A loop cysteine perched at the start of a helix was the most distinctive residue of the binding site on the target, a glutaredoxin from Pancrustacea. The binder was a helical minibinder of 91 residues. All structures and mutation effects described here came from computation, and none was measured.

Target sequence: MVNNNKVVVFMKGVPEQPRCGFSNAVVQILRMHGVQYEAHDVLSDESLRQGIKDFSNWPTIPQVFINGEFVGGCDIMLQMHQSGDLIEELEKVGIKSALLLAKEKEDAEKKS

Starting binder sequence: SPAALAAEDEGLSREELLRMLRSIIIVASDMVRIYGREARTEEARELVRRLERAAERMVDEARRVAEGRGGDNRSISSELASLITALEENR

The predicted pose of the binder on its target:
Amino acid sequence: MVNNNKVVVFMKGVPEQPRCGFSNAVVQILRMHGVQYEAHDVLSDESLRQGIKDFSNWPTIPQVFINGEFVGGCDIMLQMHQSGDLIEELEKVGIKSALLLAKEKEDAEKKS
Amino acid sequence: SPAALAAEDEGLSREELLRMLRSIIIVASDMVRIYGREARTEEARELVRRLERAAERMVDEARRVAEGRGGDNRSISSELASLITALEENR
């Protein structure tokens, strides 16, 4: 089965205009990695907002799913971004992070 | 939808908020480096300078929050997001 929505984000607002700072941070992390994702604005649908919290067993928004599995919210996404784990998780689902290319360029510069 | 946006972040401790502000700062700093290296127009370079200044204001905001005096992180975050969107549209 082909999954065309590998990365899905439930957020406050939309990516073009996030409505809270934590949703904004997730959007910017994903943007730095060059990730295409599907976004859902939970402020327009309270049943969605409560439903996704129940489904993930996670109390806050935003929430990020990769290949159908809950990964985390803002704090976890940052931890994975800082550690490089997000690059690896994205590669597992066939997404090549833009930051991998930037890291490879920086490493080459240190060796030269 | 209810207009409860300002109250929805009340579940975060000050320490959790500071960690998230630091995250935003790290992300913004990385974006300043990336877009600064790639900017080819004066408009893009000016947007990068504005992004850098907004990131610096977020550092100052994080300091104020640590001292119990913050209150403007949402406005700065909104400005950061708008600048990044404008950079994308001007690439």
């Amino acid at each position: 089965m082909v999954n065309n929505n590998k990365v899905v984000v439930f957020m406050k607002g939309v990516p073009e205009q996030p409505r809270c700072g934590f949703s904004n941070a997730v959007v910017q992390i994903l943007r730095m990695h060059g990730v295409q994702y599907e976004a859902h604005d939970v402020l327009s649908d309270e049943s969605l907002r409560q439903g996704i919290k129940d489904f993930s067993n996670w109390p806050t928004i935003p929430q990020v799913f990769i290949n159908g599995e809950f990964v985390g919210g803002c704090d976890i996404m940052l931890q994975m971004h800082q550690s490089g784990d997000l690059i690896e998780e994205l590669e597992k689902v066939g997404i090549k992070s833009a930051l991998l290319l930037a890291k490879e360029k920086e490493d080459a510069e240190k060796k030269s | 939808s209810p207009a409860a946006l300002a109250a929805e972040d009340e579940g975060l401790s000050r320490e959790e908020l500071l960690r998230m502000l630091r995250s935003i700062i790290i992300v913004a700093s990385d974006m300043v480096r990336i877009y600064g290296r790639e900017a080819r127009t004066e408009e893009a370079r000016e947007l990068v300078r504005r992004l850098e200044r907004a990131a610096e204001r977020m550092v100052d905001e994080a300091r104020r929050v640590a001292e119990g005096r913050g209150g403007d992180n949402r406005s700065i975050s909104s400005e950061l997001a708008s600048l990044i969107t404008a950079l994308e549209e001007n690439r």

In the starting model, binder helix 2 lay across target Phe22, Gln28, Ile29 and Met32 and formed a salt bridge with Asp75. Helix 4 ran past target Asn24, Gln28 and Arg31, while helix 1 reached toward target Lys12 and Arg19. Each variant was compared with the reference, the best design up to that point, beginning with the starting binder.

R19H with D30W: probable large impairment of binding. Both positions lay on helix 2, where binder Arg19 had paired with target Asp75 and binder Asp30 had rested against target Met32. The variant could not be placed reliably, so its contacts were unknown. Either the loss of a positive charge or the bulk of tryptophan could have contributed, and the mutations were dropped together.

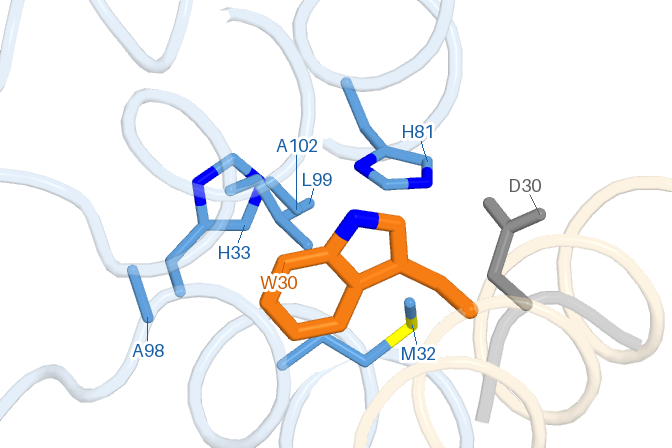
D30W laid onto the earlier pose, with the old side chain in gray, the new one in orange, and target residues including Met32, His81 and Leu99 in blue. Each close-up shows one of several predicted models, with close polar atoms joined by dashes; the text counts only contacts that most of the models share.

Introducing V27M and S77N decreased the binder's predicted affinity. Val27 on helix 2 had nestled among target Gln28, Ile29 and Met32, and Ser77 on helix 4 had made a backbone hydrogen bond to target Asn24. No dependable pose emerged. Methionine may have been too long for the space, but its effect could not be separated from that of the asparagine.

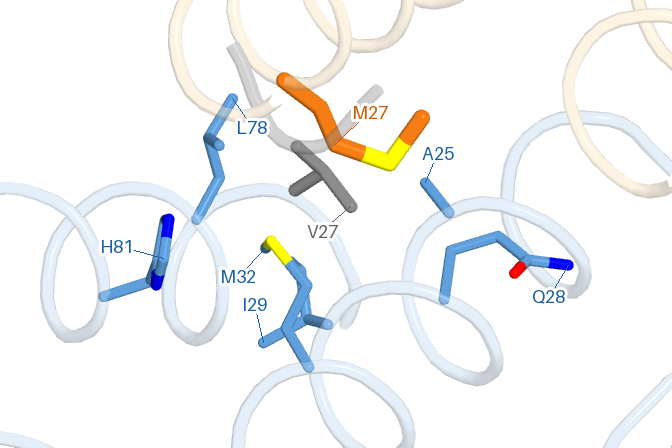
V27M among target Ala25, Gln28, Ile29 and Met32.

The V27I variant was predicted to leave the binder about as able to bind the target. Isoleucine kept the contacts with target Ile29 and Met32 and touched Ala25 in place of Gln28. This largely nonpolar patch apparently accepted an extra carbon without rewarding it, and Val27 stayed.

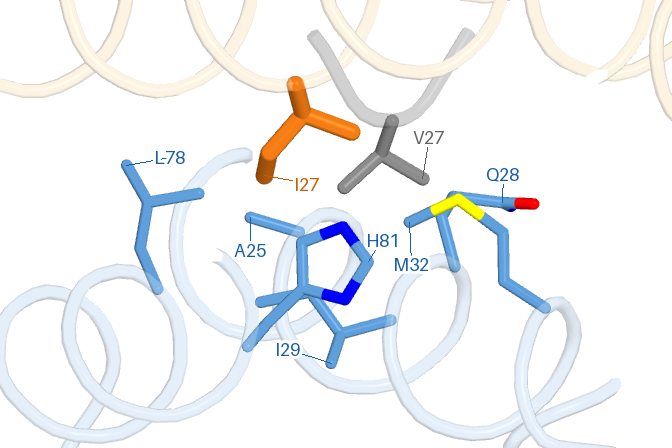
V27I with target Ala25, Gln28, Ile29 and Met32.

For variant S1Y, computed affinity roughly matched the reference. Neither serine nor tyrosine at the binder's amino terminus held a lasting contact with the target, so the aromatic ring probably had nothing to settle against.

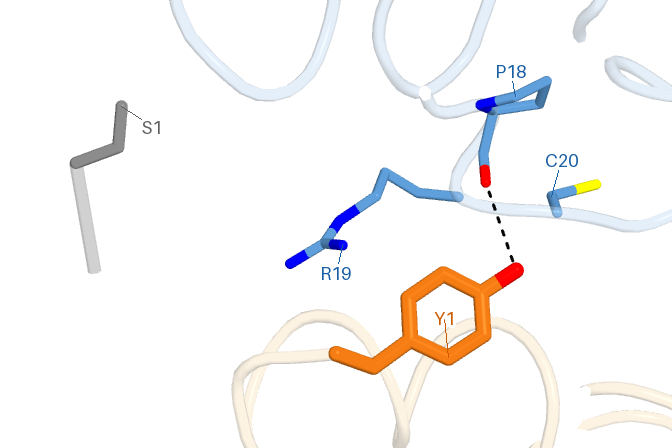
S1Y near target Pro18, Arg19 and Cys20, with the old binder laid onto the new pose.

Built into the reference, V27T greatly loosened predicted binding. Valine's packing against target Gln28, Ile29 and Met32 gave way to a complex with no reliable arrangement. Threonine has nearly the shape of valine but carries a hydroxyl in place of a methyl group, and burying a hydroxyl without a partner is costly. Together with the tolerance of isoleucine, this suggested that position 27 needed a nonpolar side chain.

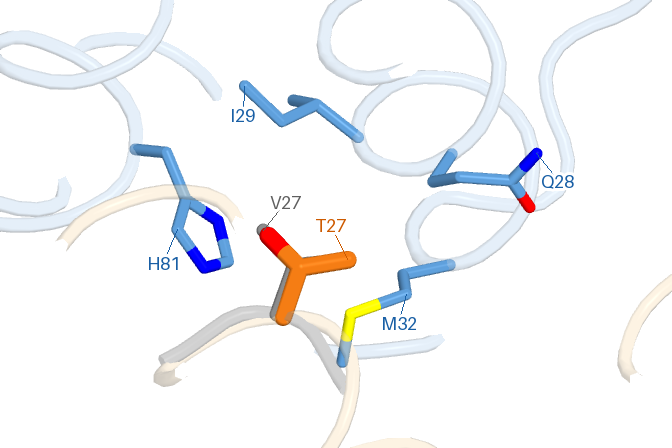
V27T laid onto the earlier pose, beside target Gln28, Ile29, Met32 and His81.

With E8D, the modelled complex seemed about as tightly bound. Glu8 on helix 1 had formed salt bridges with target Lys12 and Arg49. The shorter aspartate kept both and also touched target Leu43, consistent with a conservative exchange of acids. The starting binder remained the reference.

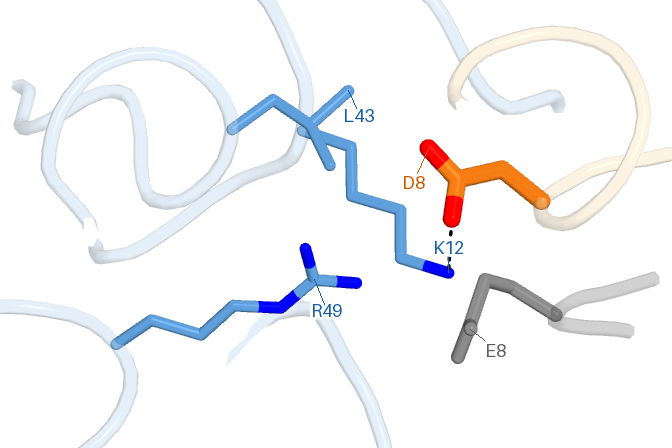
E8D with target Lys12, Leu43 and Arg49.

E88W: probable improvement in predicted binding. Glu88, near the end of helix 4, had formed a salt bridge with target Arg31. Tryptophan gave up that pairing but still lay against the arginine, and it extended to target Gly34 and Ala98. Nearby, binder Tyr35 gained a hydrogen bond to the backbone of target Met32, and binder Thr85 replaced Ile84 against Arg31. A broad indole ring can cover both an arginine and the exposed backbone around a glycine, which may have been worth more than a surface charge pair. E88W was carried forward.

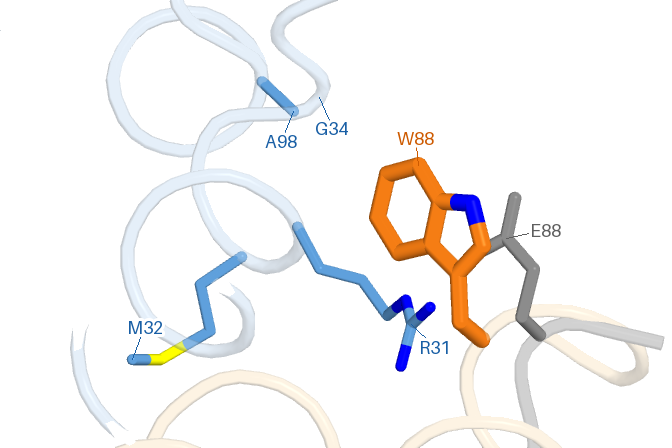
E88W beside target Arg31, Met32, Gly34 and Ala98, with the old binder laid onto the new pose.

Introducing D9A and I26T lowered the expected affinity. Asp9 on helix 1 had touched target Cys20 and hydrogen-bonded to the backbone of Gly21, whereas alanine made no persistent contact. Ile26 on helix 2 had met target Leu78 and Gln82, whereas threonine reached only Leu78. Both mutations removed interactions, one polar and one through packing, so neither could be blamed alone. Neither was kept.

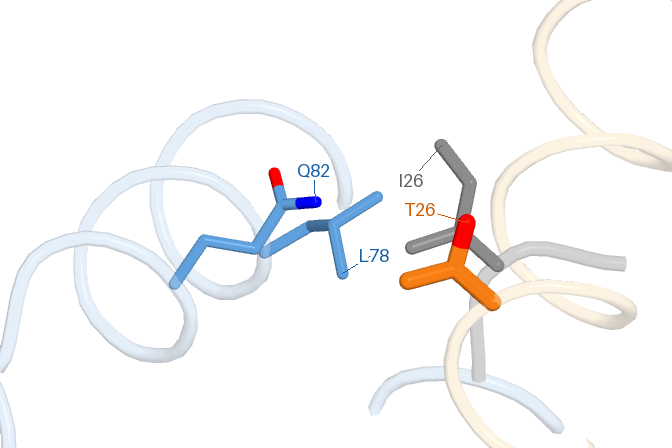
I26T with target Leu78 and Gln82.

The E8A variant was expected to bind about as well as the reference. Binder Glu8 had touched target Leu43 and formed a salt bridge with Lys12, while alanine touched only target Arg19. Since glutamate, aspartate and alanine all served similarly, this charge pair probably contributed little. Glu8 was retained.

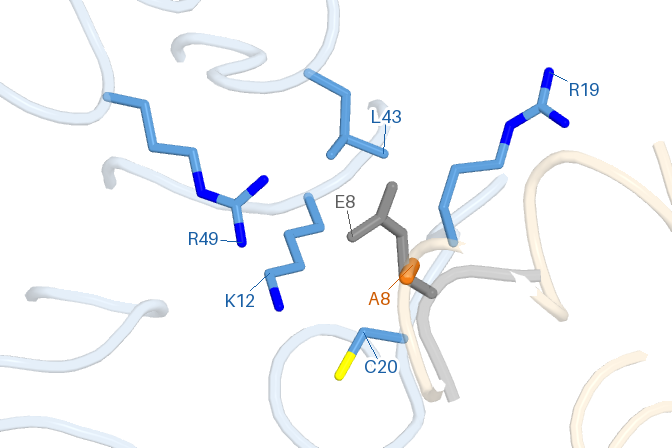
E8A with target Lys12, Arg19, Leu43 and Arg49.

For variant I84M, computed affinity rose far above the reference. On helix 4, the old and new side chains both leaned on target Gln28, and the differences appeared elsewhere. Binder Val27, Met31 and Ile34 gained contacts with target Ala25, Gln28 and Met32, respectively, while binder Leu12, Tyr35 and Thr85 lost theirs with target Phe22, Met32 and Arg31. Replacing a beta-branched residue with a flexible one may have let helix 2 seat better, although the contacts did not fully explain so large a gain. I84M joined E88W in the reference.

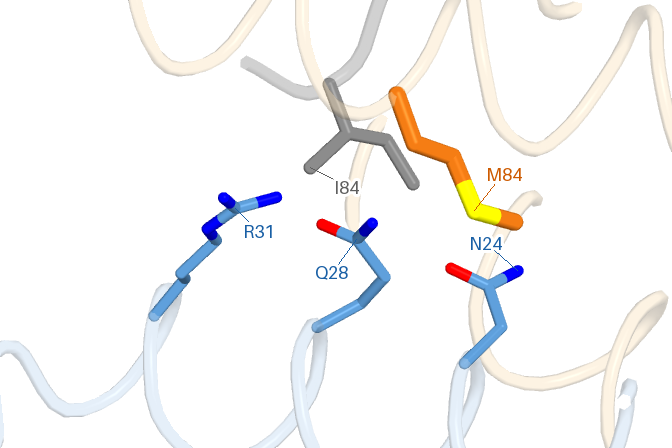
I84M with target Asn24, Gln28 and Arg31.

Placed in that reference, R19N roughly preserved predicted binding. The salt bridge from binder Arg19 to target Asp75 became a hydrogen bond from asparagine. A neutral donor thus seemed sufficient, making charge loss alone a less likely explanation for the earlier result with R19H and D30W. The arginine stayed.

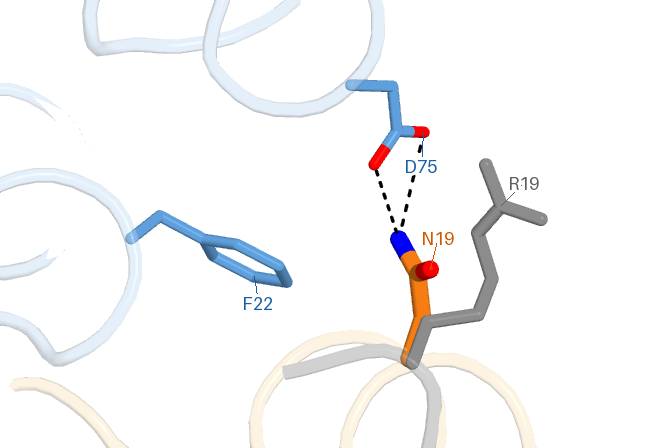
R19N with target Phe22 and Asp75.

With I24E and M84H, the modelled complex seemed more tightly bound. On helix 2, Glu24 kept isoleucine's contact with target Gly21 and added a hydrogen bond to target Asn24. On helix 4, where methionine had simply rested on target Gln28, His84 also hydrogen-bonded to it and reached Arg31 and Met32. Binder Trp88 regained contact with target Gly34 and Ala98, though binder Asp9 lost its bond to Gly21. Matching polar side chains to the target's amides plausibly helped, but the gain belonged to the pair, and both mutations were carried forward.

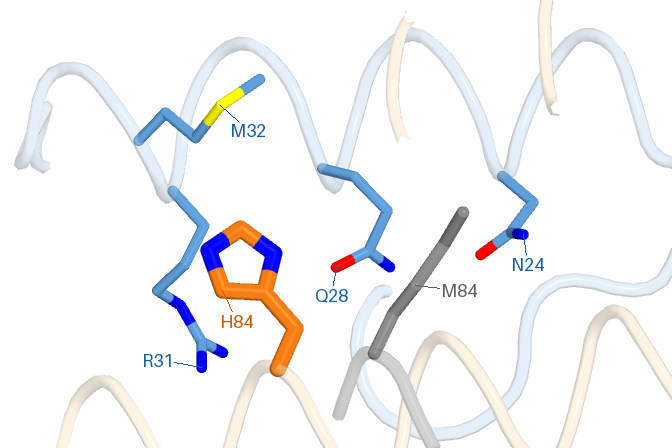
M84H with target Asn24, Gln28, Arg31 and Met32.

M31V: probably a wash for predicted binding. On helix 2, valine touched target Met32 just as methionine had, suggesting that a smaller nonpolar residue could do the same job. The reference was unchanged.

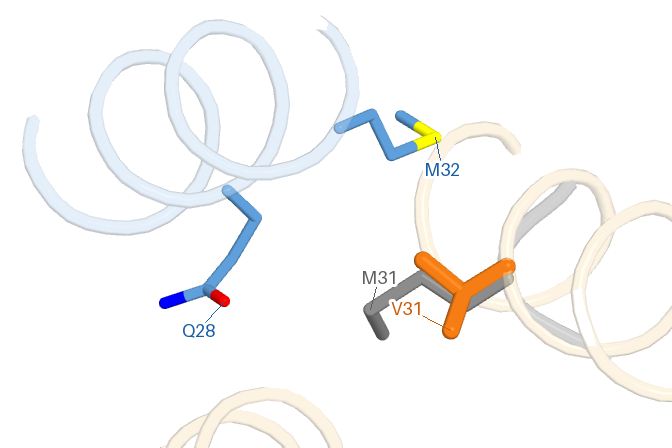
M31V with target Gln28 and Met32.

Introducing L5Y left the computed affinity essentially unchanged. Leu5 on helix 1 had lain against target Arg19, and tyrosine found no stable partner. As at binder position 8, a contact disappeared at no evident cost, which implied that this end of the helix bore little load. Leu5 was kept.

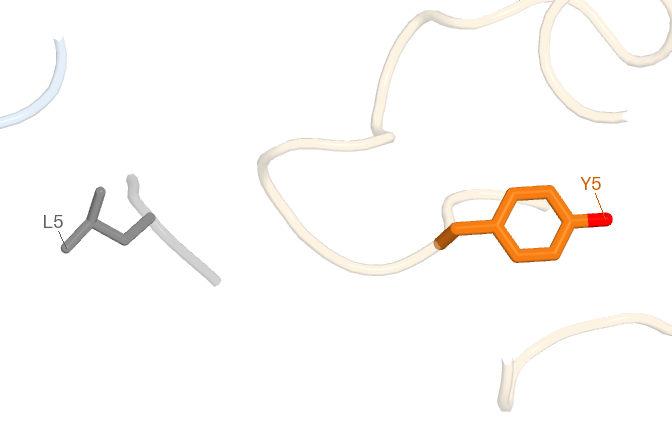
L5Y with the old binder laid onto the new pose and no target residue close enough to draw.

The E24H variant was predicted to leave the binder less able to bind. Like glutamate, histidine touched target Gly21 and hydrogen-bonded to target Asn24. Binder Trp88 lost target Ala98, but binder Asp9, Ser77 and Leu80 gained interactions, so the contacts offered no clear explanation. Glutamate's negative charge may have better suited the amino end of the target helix, where backbone amides tend to attract acids. Glu24 stayed.

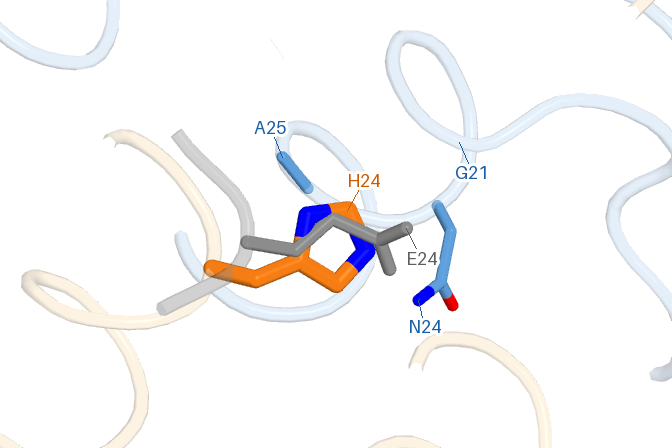
E24H with target Gly21, Asn24 and Ala25.

For variant H84E, predicted affinity was about level with the reference. Glutamate stayed against target Gln28 but moved its hydrogen bond to target Asn24 and no longer reached Arg31 or Met32. Binder Glu24 lost its own bond to Asn24, and binder Trp88 lost target Gly34 and Ala98, while binder Met31 and Ile34 recovered packing. The exchanges may have offset one another, and none of the lost contacts appeared indispensable. His84 was retained.

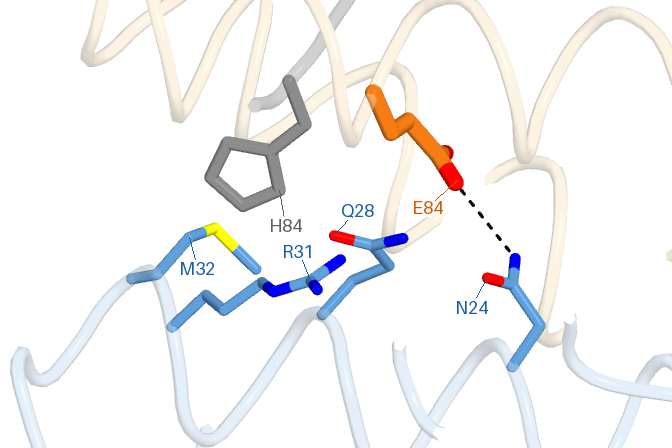
H84E with target Asn24, Gln28, Arg31 and Met32.

Built into the reference, T85D left modelled binding much as it was. On helix 4, the hydrogen bond from Thr85 to target Arg31 became a salt bridge. The added attraction may have been balanced by the cost of drawing a charged group away from water, and the mutation was not adopted.

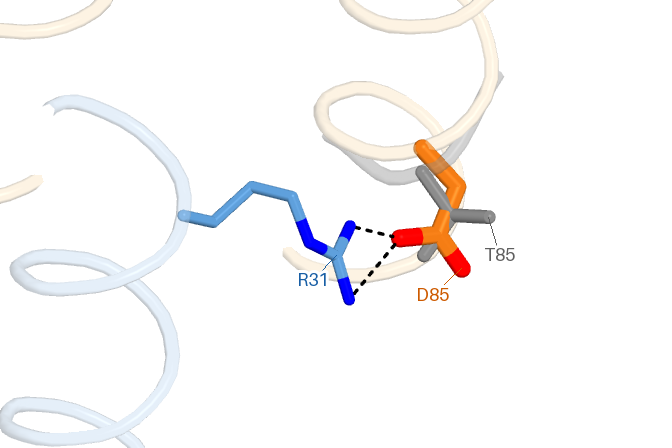
T85D with target Arg31.

The best design overall was the reference established by I24E and M84H, which was predicted to bind far better than the start. It differed from the starting binder in carrying Glu24, His84 and Trp88.

Final binder sequence: SPAALAAEDEGLSREELLRMLRSEIIVASDMVRIYGREARTEEARELVRRLERAAERMVDEARRVAEGRGGDNRSISSELASLHTALWENR

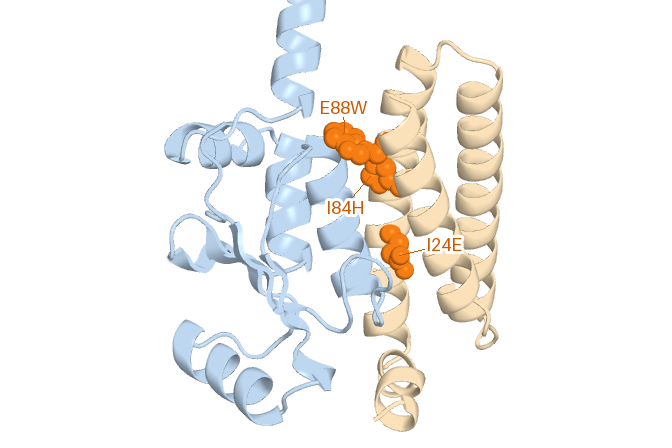
The final complex, with the target in pale blue, the binder in pale orange, and the side chains that differ from the start as orange spheres.

Taken together, the predictions favored a binder that gripped the target helix running from Gly21 to Met32 with its own helices 2 and 4. At the center, they called for valine or isoleucine at binder position 27, against target Ala25 and Ile29. Tryptophan was preferred to glutamate at position 88, over target Arg31. At position 84, facing target Gln28, methionine far surpassed isoleucine, and histidine and glutamate served about equally alongside binder Glu24, which suggested a preference for side chains without beta branching. At position 24, near target Gly21 and Asn24, glutamate was favored over histidine.

Binder positions 1, 5, 8, 19, 31 and 85 tolerated the single mutations tried, and salt bridges to target Lys12, Asp75 and Arg31 offered no evident advantage over neutral alternatives. The clearest thing to avoid was a polar side chain such as threonine at position 27. The predictions also strongly disfavored R19H with D30W, and disfavored V27M with S77N and D9A with I26T, though each of those warnings applied only to the pair.